# A minibinder against a Cuniculiplasma TPR protein

An isoleucine lay at the centre of this site, on a helical surface bordered by a tyrosine, a serine and many charged side chains. The target was a TPR repeats containing protein from Cuniculiplasma, possibly just one domain of it, and the binder was a helical protein of 86 residues.

Target sequence: MGFLSLRRNRTKSAVVNLESENDRIEPYMVKVLEKDHEKRTMNYEKNSSLAYEYVSSSLILAEVYAKIGKMDDARKLLDSSKNEIDKIESVEKRNTMETLYGKVEKRIH

Starting binder: MKKISVEEAYERMLRFIKKIFPEFAKDFEEIRDEAIEFLEKIRRGELKTEEEPDEEIEKSPSGKARDAMIIGSAVRLKELKEELEQ

Nothing was measured in a lab, so every structure and effect described here was computed. Each variant was built on the best design so far and compared with it. All mutations were in the binder.

## The rim of the site

Asp27Asn, Lys64Ala and Leu80Phe together were predicted to impair binding, and the starting design was kept. In the binder's fourth helix, Lys64 had formed a salt bridge with target Glu92, hydrogen-bonded to target Thr96 and rested against target Tyr52. Alanine offered only a backbone hydrogen bond to that tyrosine. Binder positions 27 and 80 had no lasting contact before or after, but the cost could not be assigned to any one mutation.

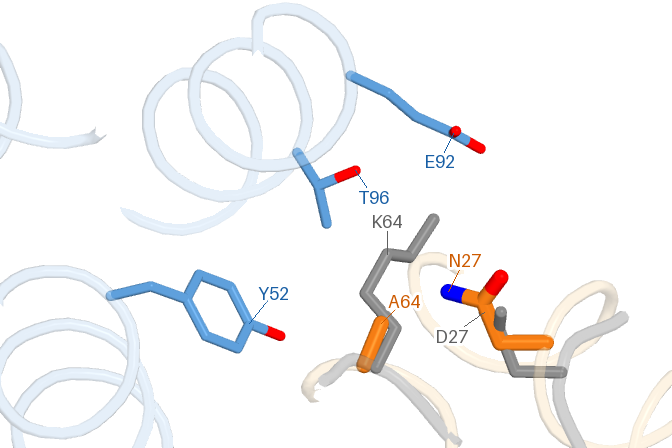
Lys64Ala and Asp27Asn with target Tyr52, Glu92 and Thr96, showing old side chains in gray, new ones in orange and target residues in blue. Here and below, any dashes link polar atoms that lie close in one sampled model; the discussion ignores those that don't recur across predictions.

Pro53Ile was predicted to improve binding greatly and became the best design so far. The proline, in the binder's third helix, had only grazed target Tyr28, and isoleucine made no persistent contact. Elsewhere, binder Glu58 gained a salt bridge with target Arg40, while binder Glu23 left target Thr96. Proline lacks the backbone NH that helices use for hydrogen bonding, so replacing it may have steadied this part of the binder.

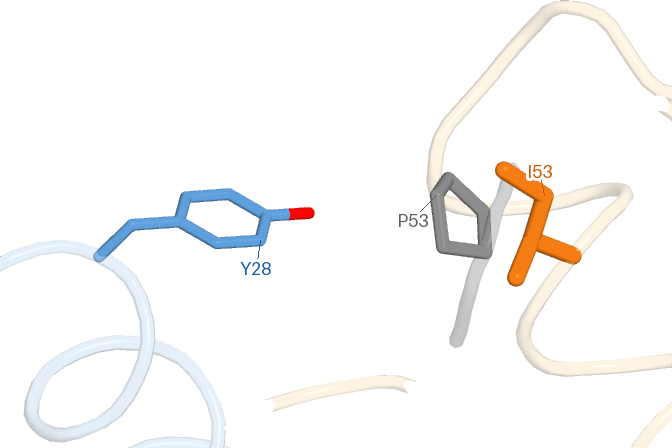
Pro53Ile with target Tyr28.

With Lys64Ser, predicted binding was essentially unchanged, and the lysine stayed. Serine gave up the bonds to target Glu92 and Thr96 and merely brushed target Tyr52, while binder Phe24 picked up target Leu100. The lysine's bonds therefore seemed dispensable, perhaps because water competes well for polar groups at a rim.

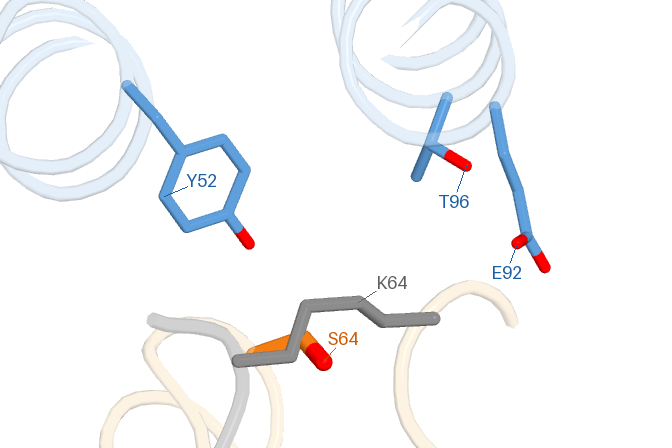
Lys64Ser with target Tyr52, Glu92 and Thr96.

The combination of Ile57Leu, Ala74Tyr and Arg76Met was expected to hurt and was dropped. Ala74, in the fourth helix, had nestled against target Met29 and Val32. Tyrosine kept Met29 but reached target Glu26 in place of Val32, and neighbouring binder Val75 lost Met29. The ring may have been too large for this spot, although the mutations at 57 and 76, both out of contact, could also have contributed.

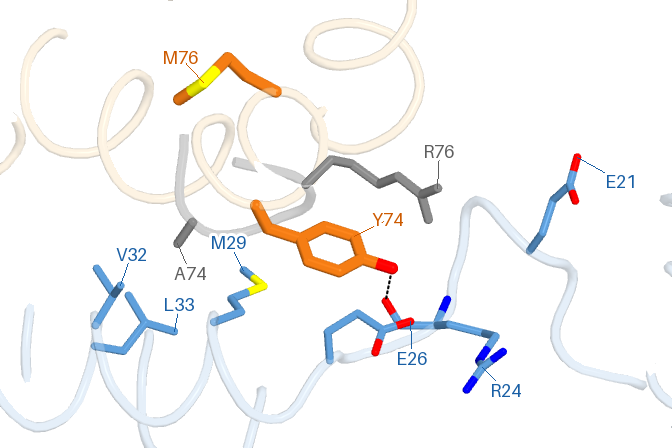
Ala74Tyr and Arg76Met with target Glu21, Arg24, Glu26, Met29, Val32 and Leu33.

## The hydrophobic patch and its polar border

Phe21Thr was predicted to impair binding severely and was not kept. From the loop after the binder's first helix, Phe21 had covered target Ile60, Glu63 and Val64. Threonine only skimmed target Glu63 and Lys103, and binder Lys19 lost its salt bridge with target Asp23. A short, partly polar side chain probably could not bury the hydrophobic surface that the ring had covered.

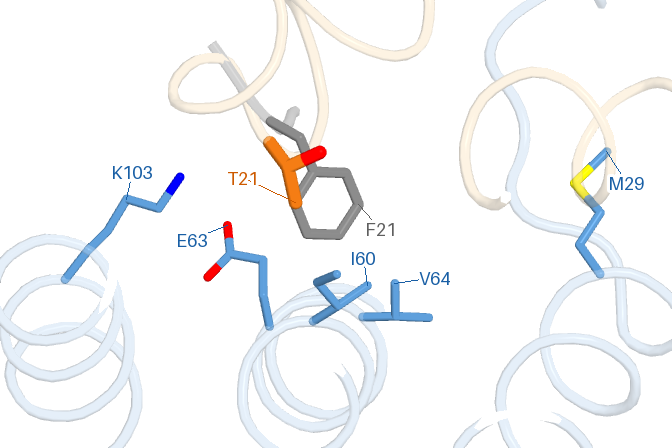
Phe21Thr with target Met29, Ile60, Glu63, Val64 and Lys103.

Ile70His was expected to hurt, so isoleucine remained. It had leaned from the fourth helix against target Asp36, whereas histidine made only slight contact with target Arg40. The binder moved on the target, with its Phe16 losing target Ile25 and its Ala74 losing target Met29. The flat, polar ring apparently fitted less well than the aliphatic chain.

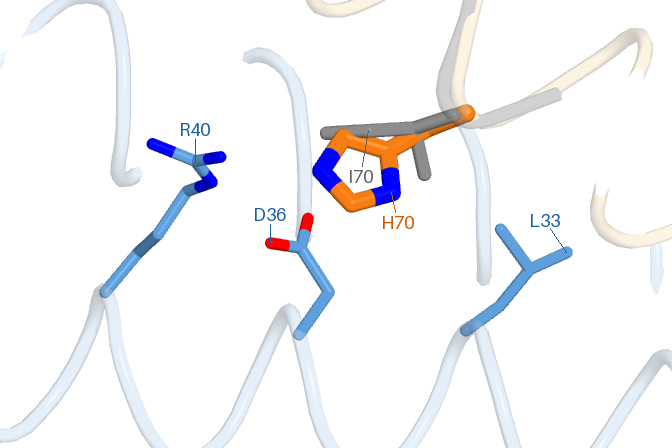
Ile70His with target Leu33, Asp36 and Arg40.

A variant carrying Phe21Val, Gly63Gln and Asp67Glu was predicted to impair binding sharply and was set aside. Valine retained only target Ile60 among the phenylalanine's partners. Asp67, in the fourth helix, had hydrogen-bonded to target Tyr52 and Ser56 while lying against target Ile60. Glutamate held none of these contacts, possibly because its extra carbon displaced the carboxylate. The glutamine, in a loop, added a hydrogen bond to target Lys93, but any benefit was outweighed.

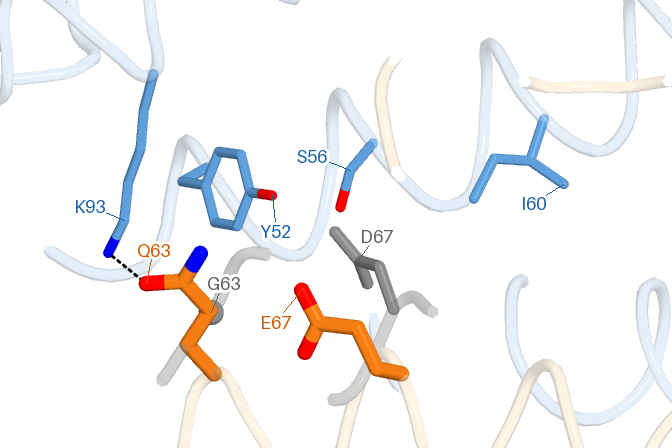
Asp67Glu and Gly63Gln with target Tyr52, Ser56, Ile60 and Lys93.

Arg66Gln made no appreciable difference to predicted binding and was not adopted. Arg66, in the fourth helix, had paired with target Glu53 but also sat near the positive charge of target Arg40. Neutral glutamine removed both attraction and repulsion, which may have cancelled out. Target Arg40 also switched its salt bridge from binder Glu58 to binder Asp67.

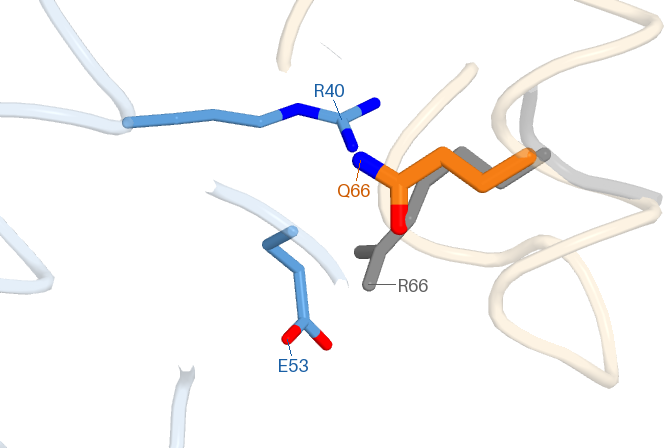
Arg66Gln with target Arg40 and Glu53.

A large drop in binding was predicted for Phe21Ile with Glu50Ile and Val75Met, and none was carried forward. Ile21 reached target Ile60 and Glu63 but missed Val64. In the third helix, binder position 50 lost its salt bridge with target Lys35, and in the fourth, Met75 traded contact with target Met29 for a backbone hydrogen bond to target Tyr28. The causes could not be separated, but the result fitted the idea that position 21 needed a broad ring as well as hydrophobicity.

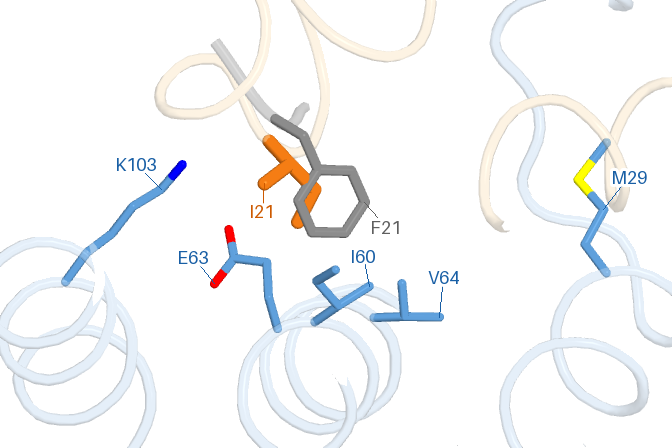
Phe21Ile with target Met29, Ile60, Glu63, Val64 and Lys103.

## The binder's second and fourth helices

Phe24Tyr, Asp67Asn and Glu79Ser were together expected to hurt badly and were discarded. The binder could not be placed reliably, so its new contacts were unknown. Previously, Phe24 in the second helix had lain against target Ile60, Asp67 had bonded to target Tyr52 and Ser56, and Glu79 had been out of contact. A hydroxyl near hydrophobic surface or the loss of the aspartate's charge could each have been costly.

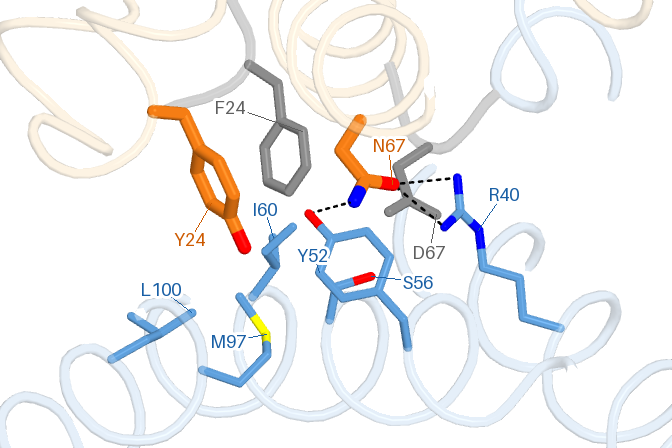
Asp67Asn and Phe24Tyr with target Arg40, Tyr52, Ser56, Ile60, Met97 and Leu100.

Pro22Asp was predicted to impair binding greatly, and the proline was retained. It had only lightly met target Lys103, and aspartate made no lasting contact, yet the binder docked differently. So small a lost contact did not explain the result. At the start of the second helix, proline's rigidity may have held the turn that presented binder Phe21 and Phe24.

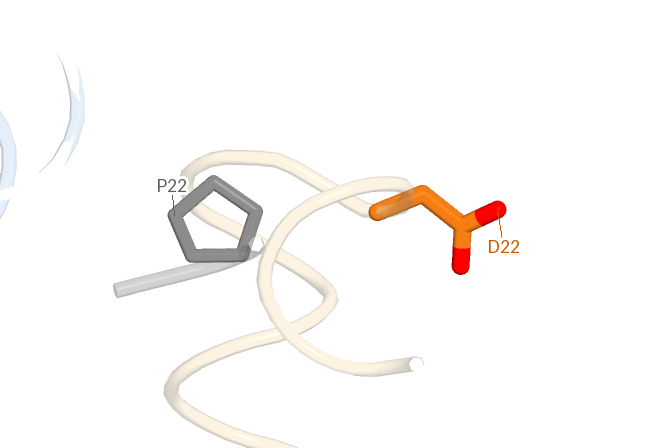
Pro22Asp with the old binder laid onto the new pose, and no target residue near enough to draw.

Lys64Tyr was expected to hurt and was left behind. Tyrosine lost the salt bridge with target Glu92 but lay against target Tyr52, Lys93 and Thr96, hydrogen-bonding to Thr96 and the backbone of Glu92 and Lys93. These richer contacts did not account for the outcome. Because serine had been tolerated without the salt bridge, an awkward fit of the ring seemed a likelier cause than the missing charge.

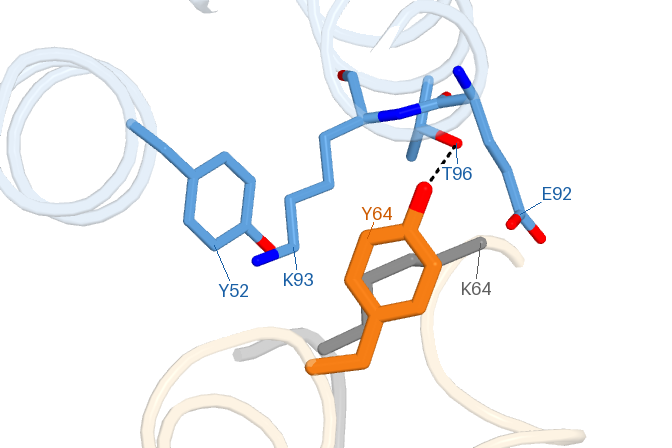
Lys64Tyr with target Tyr52, Glu92, Lys93 and Thr96.

For Ile71Tyr, the prediction was heavily impaired binding, and isoleucine stayed. Ile71 had pressed from the fourth helix onto target Ile60, while tyrosine found no stable partner. The binder slid, separating its Glu50 from target Lys35 and its Lys64 from target Thr96. The space beside target Ile60 was probably too tight for a long ring with a polar tip.

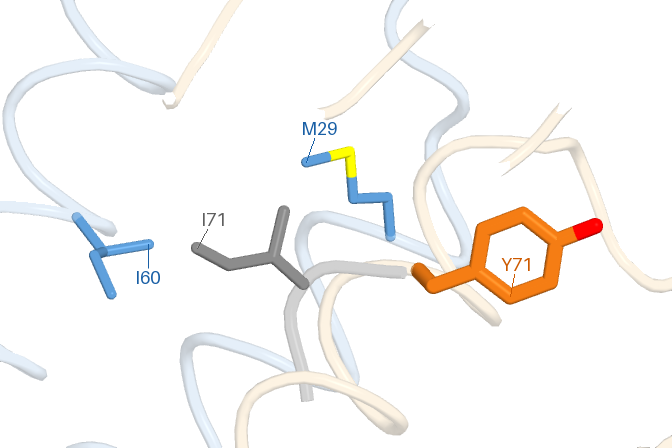
Ile71Tyr with target Met29 and Ile60.

## The charged flanks

Arg15Met, Glu58Thr and Leu77Phe were jointly predicted to impair binding and were not kept. Glu58, in the third helix, had bridged to target Lys39 and Arg40 despite lying near the negative target Asp36, and threonine reached none of them. Phe77, in the fifth helix, met target Tyr28 more fully than leucine had, while binder position 15 still only grazed target Asn22. Binder Glu50 also lost target Lys35. The missing salt bridges were a plausible cause, though not an isolated one.

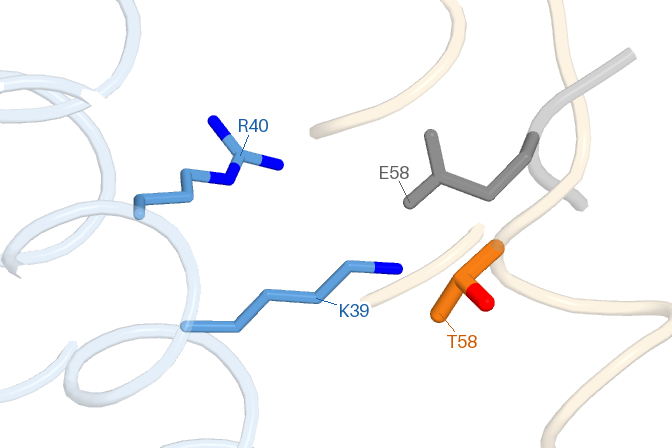
Glu58Thr with target Lys39 and Arg40.

Arg15Asn, Phe16Asn and Asp67Thr were expected to hurt a great deal and were dropped. Phe16, in the first helix, had rested on target Asp23, Ile25 and Met29, but neither new asparagine held a contact. Thr67 stayed faintly in touch with target Tyr52, Ser56 and Ile60 without the aspartate's hydrogen bonds. Losing the ring, those bonds or both probably accounted for the decline.

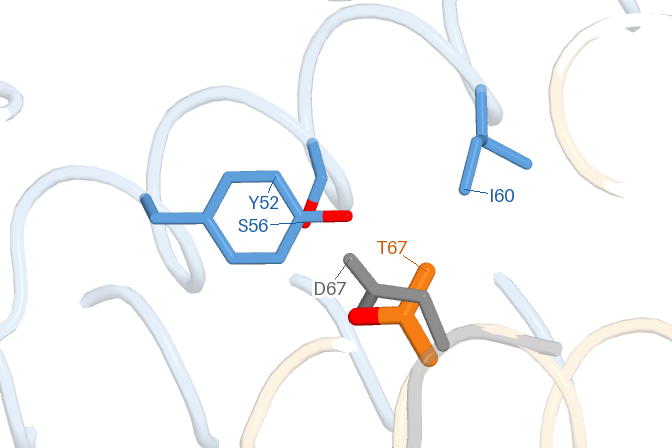
Asp67Thr with target Tyr52, Ser56 and Ile60.

Ser60Ile, Arg66Lys and Arg76Asn in combination were predicted to improve binding, and all were carried forward. None of the new side chains held a lasting contact, and the loop positions 60 and 76 had lacked one before. Unlike the arginine, Lys66 neither paired with target Glu53 nor crowded target Arg40. Binder Ser62 now hydrogen-bonded to Glu53, and binder Asp67 took over Arg40 from binder Glu58. That last exchange had also accompanied the neutral Arg66Gln, so it was unlikely to explain the gain alone, and no single mutation could be credited.

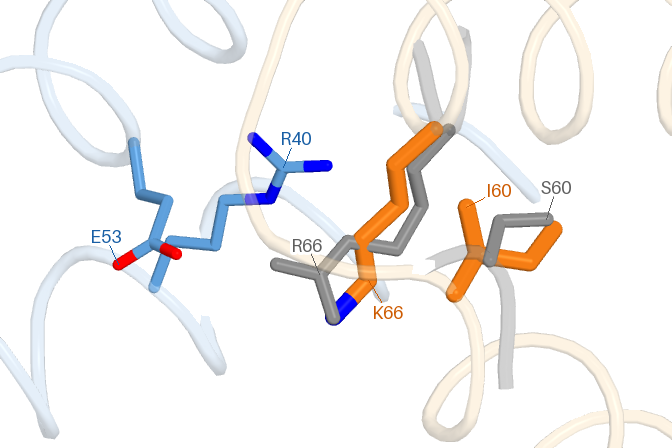
Arg66Lys and Ser60Ile with target Arg40 and Glu53.

## The resulting complex

The best design overall carried Pro53Ile, Ser60Ile, Arg66Lys and Arg76Asn. It was predicted to bind far better than the starting design, with a confidently modelled interface.

Final binder: MKKISVEEAYERMLRFIKKIFPEFAKDFEEIRDEAIEFLEKIRRGELKTEEEIDEEIEKIPSGKAKDAMIIGSAVNLKELKEELEQ

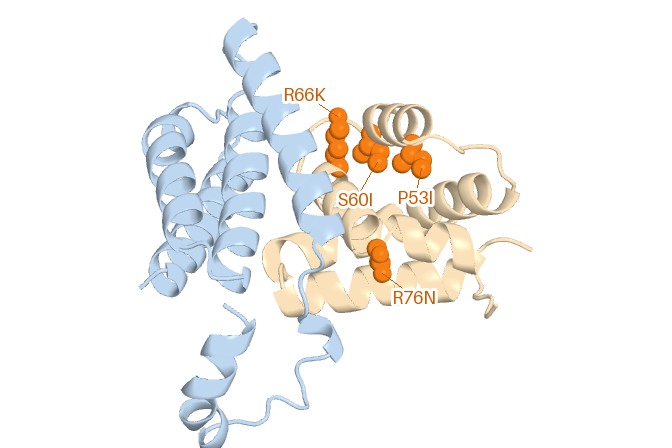
The whole final complex, with the target in pale blue, the binder in pale orange and side chains that differ from the start as orange spheres.

## What the target wanted from a binder

The predictions favored close hydrophobic cover of target Ile60, with a broad ring at binder position 21 and a compact aliphatic chain at 71. They also favored Ile70 against target Asp36. Phe16, Phe24 and a small Ala74 extended the cover, though these were changed only alongside other residues.

With the same caveat, the predictions favored Asp67 facing target Tyr52 and Ser56, and an acidic residue at binder position 58 near target Lys39. Binder position 64 accepted lysine or serine, and 66 accepted arginine, glutamine or, in combination, lysine.

The changes to avoid were shrinking Phe21, placing bulky rings at binder positions 64, 70, 71 and possibly 74, and swapping Pro22 for aspartate. The predictions favored proline at 22 but isoleucine at 53, and since neither gripped the target, the binder's own shape appeared to matter alongside its contacts.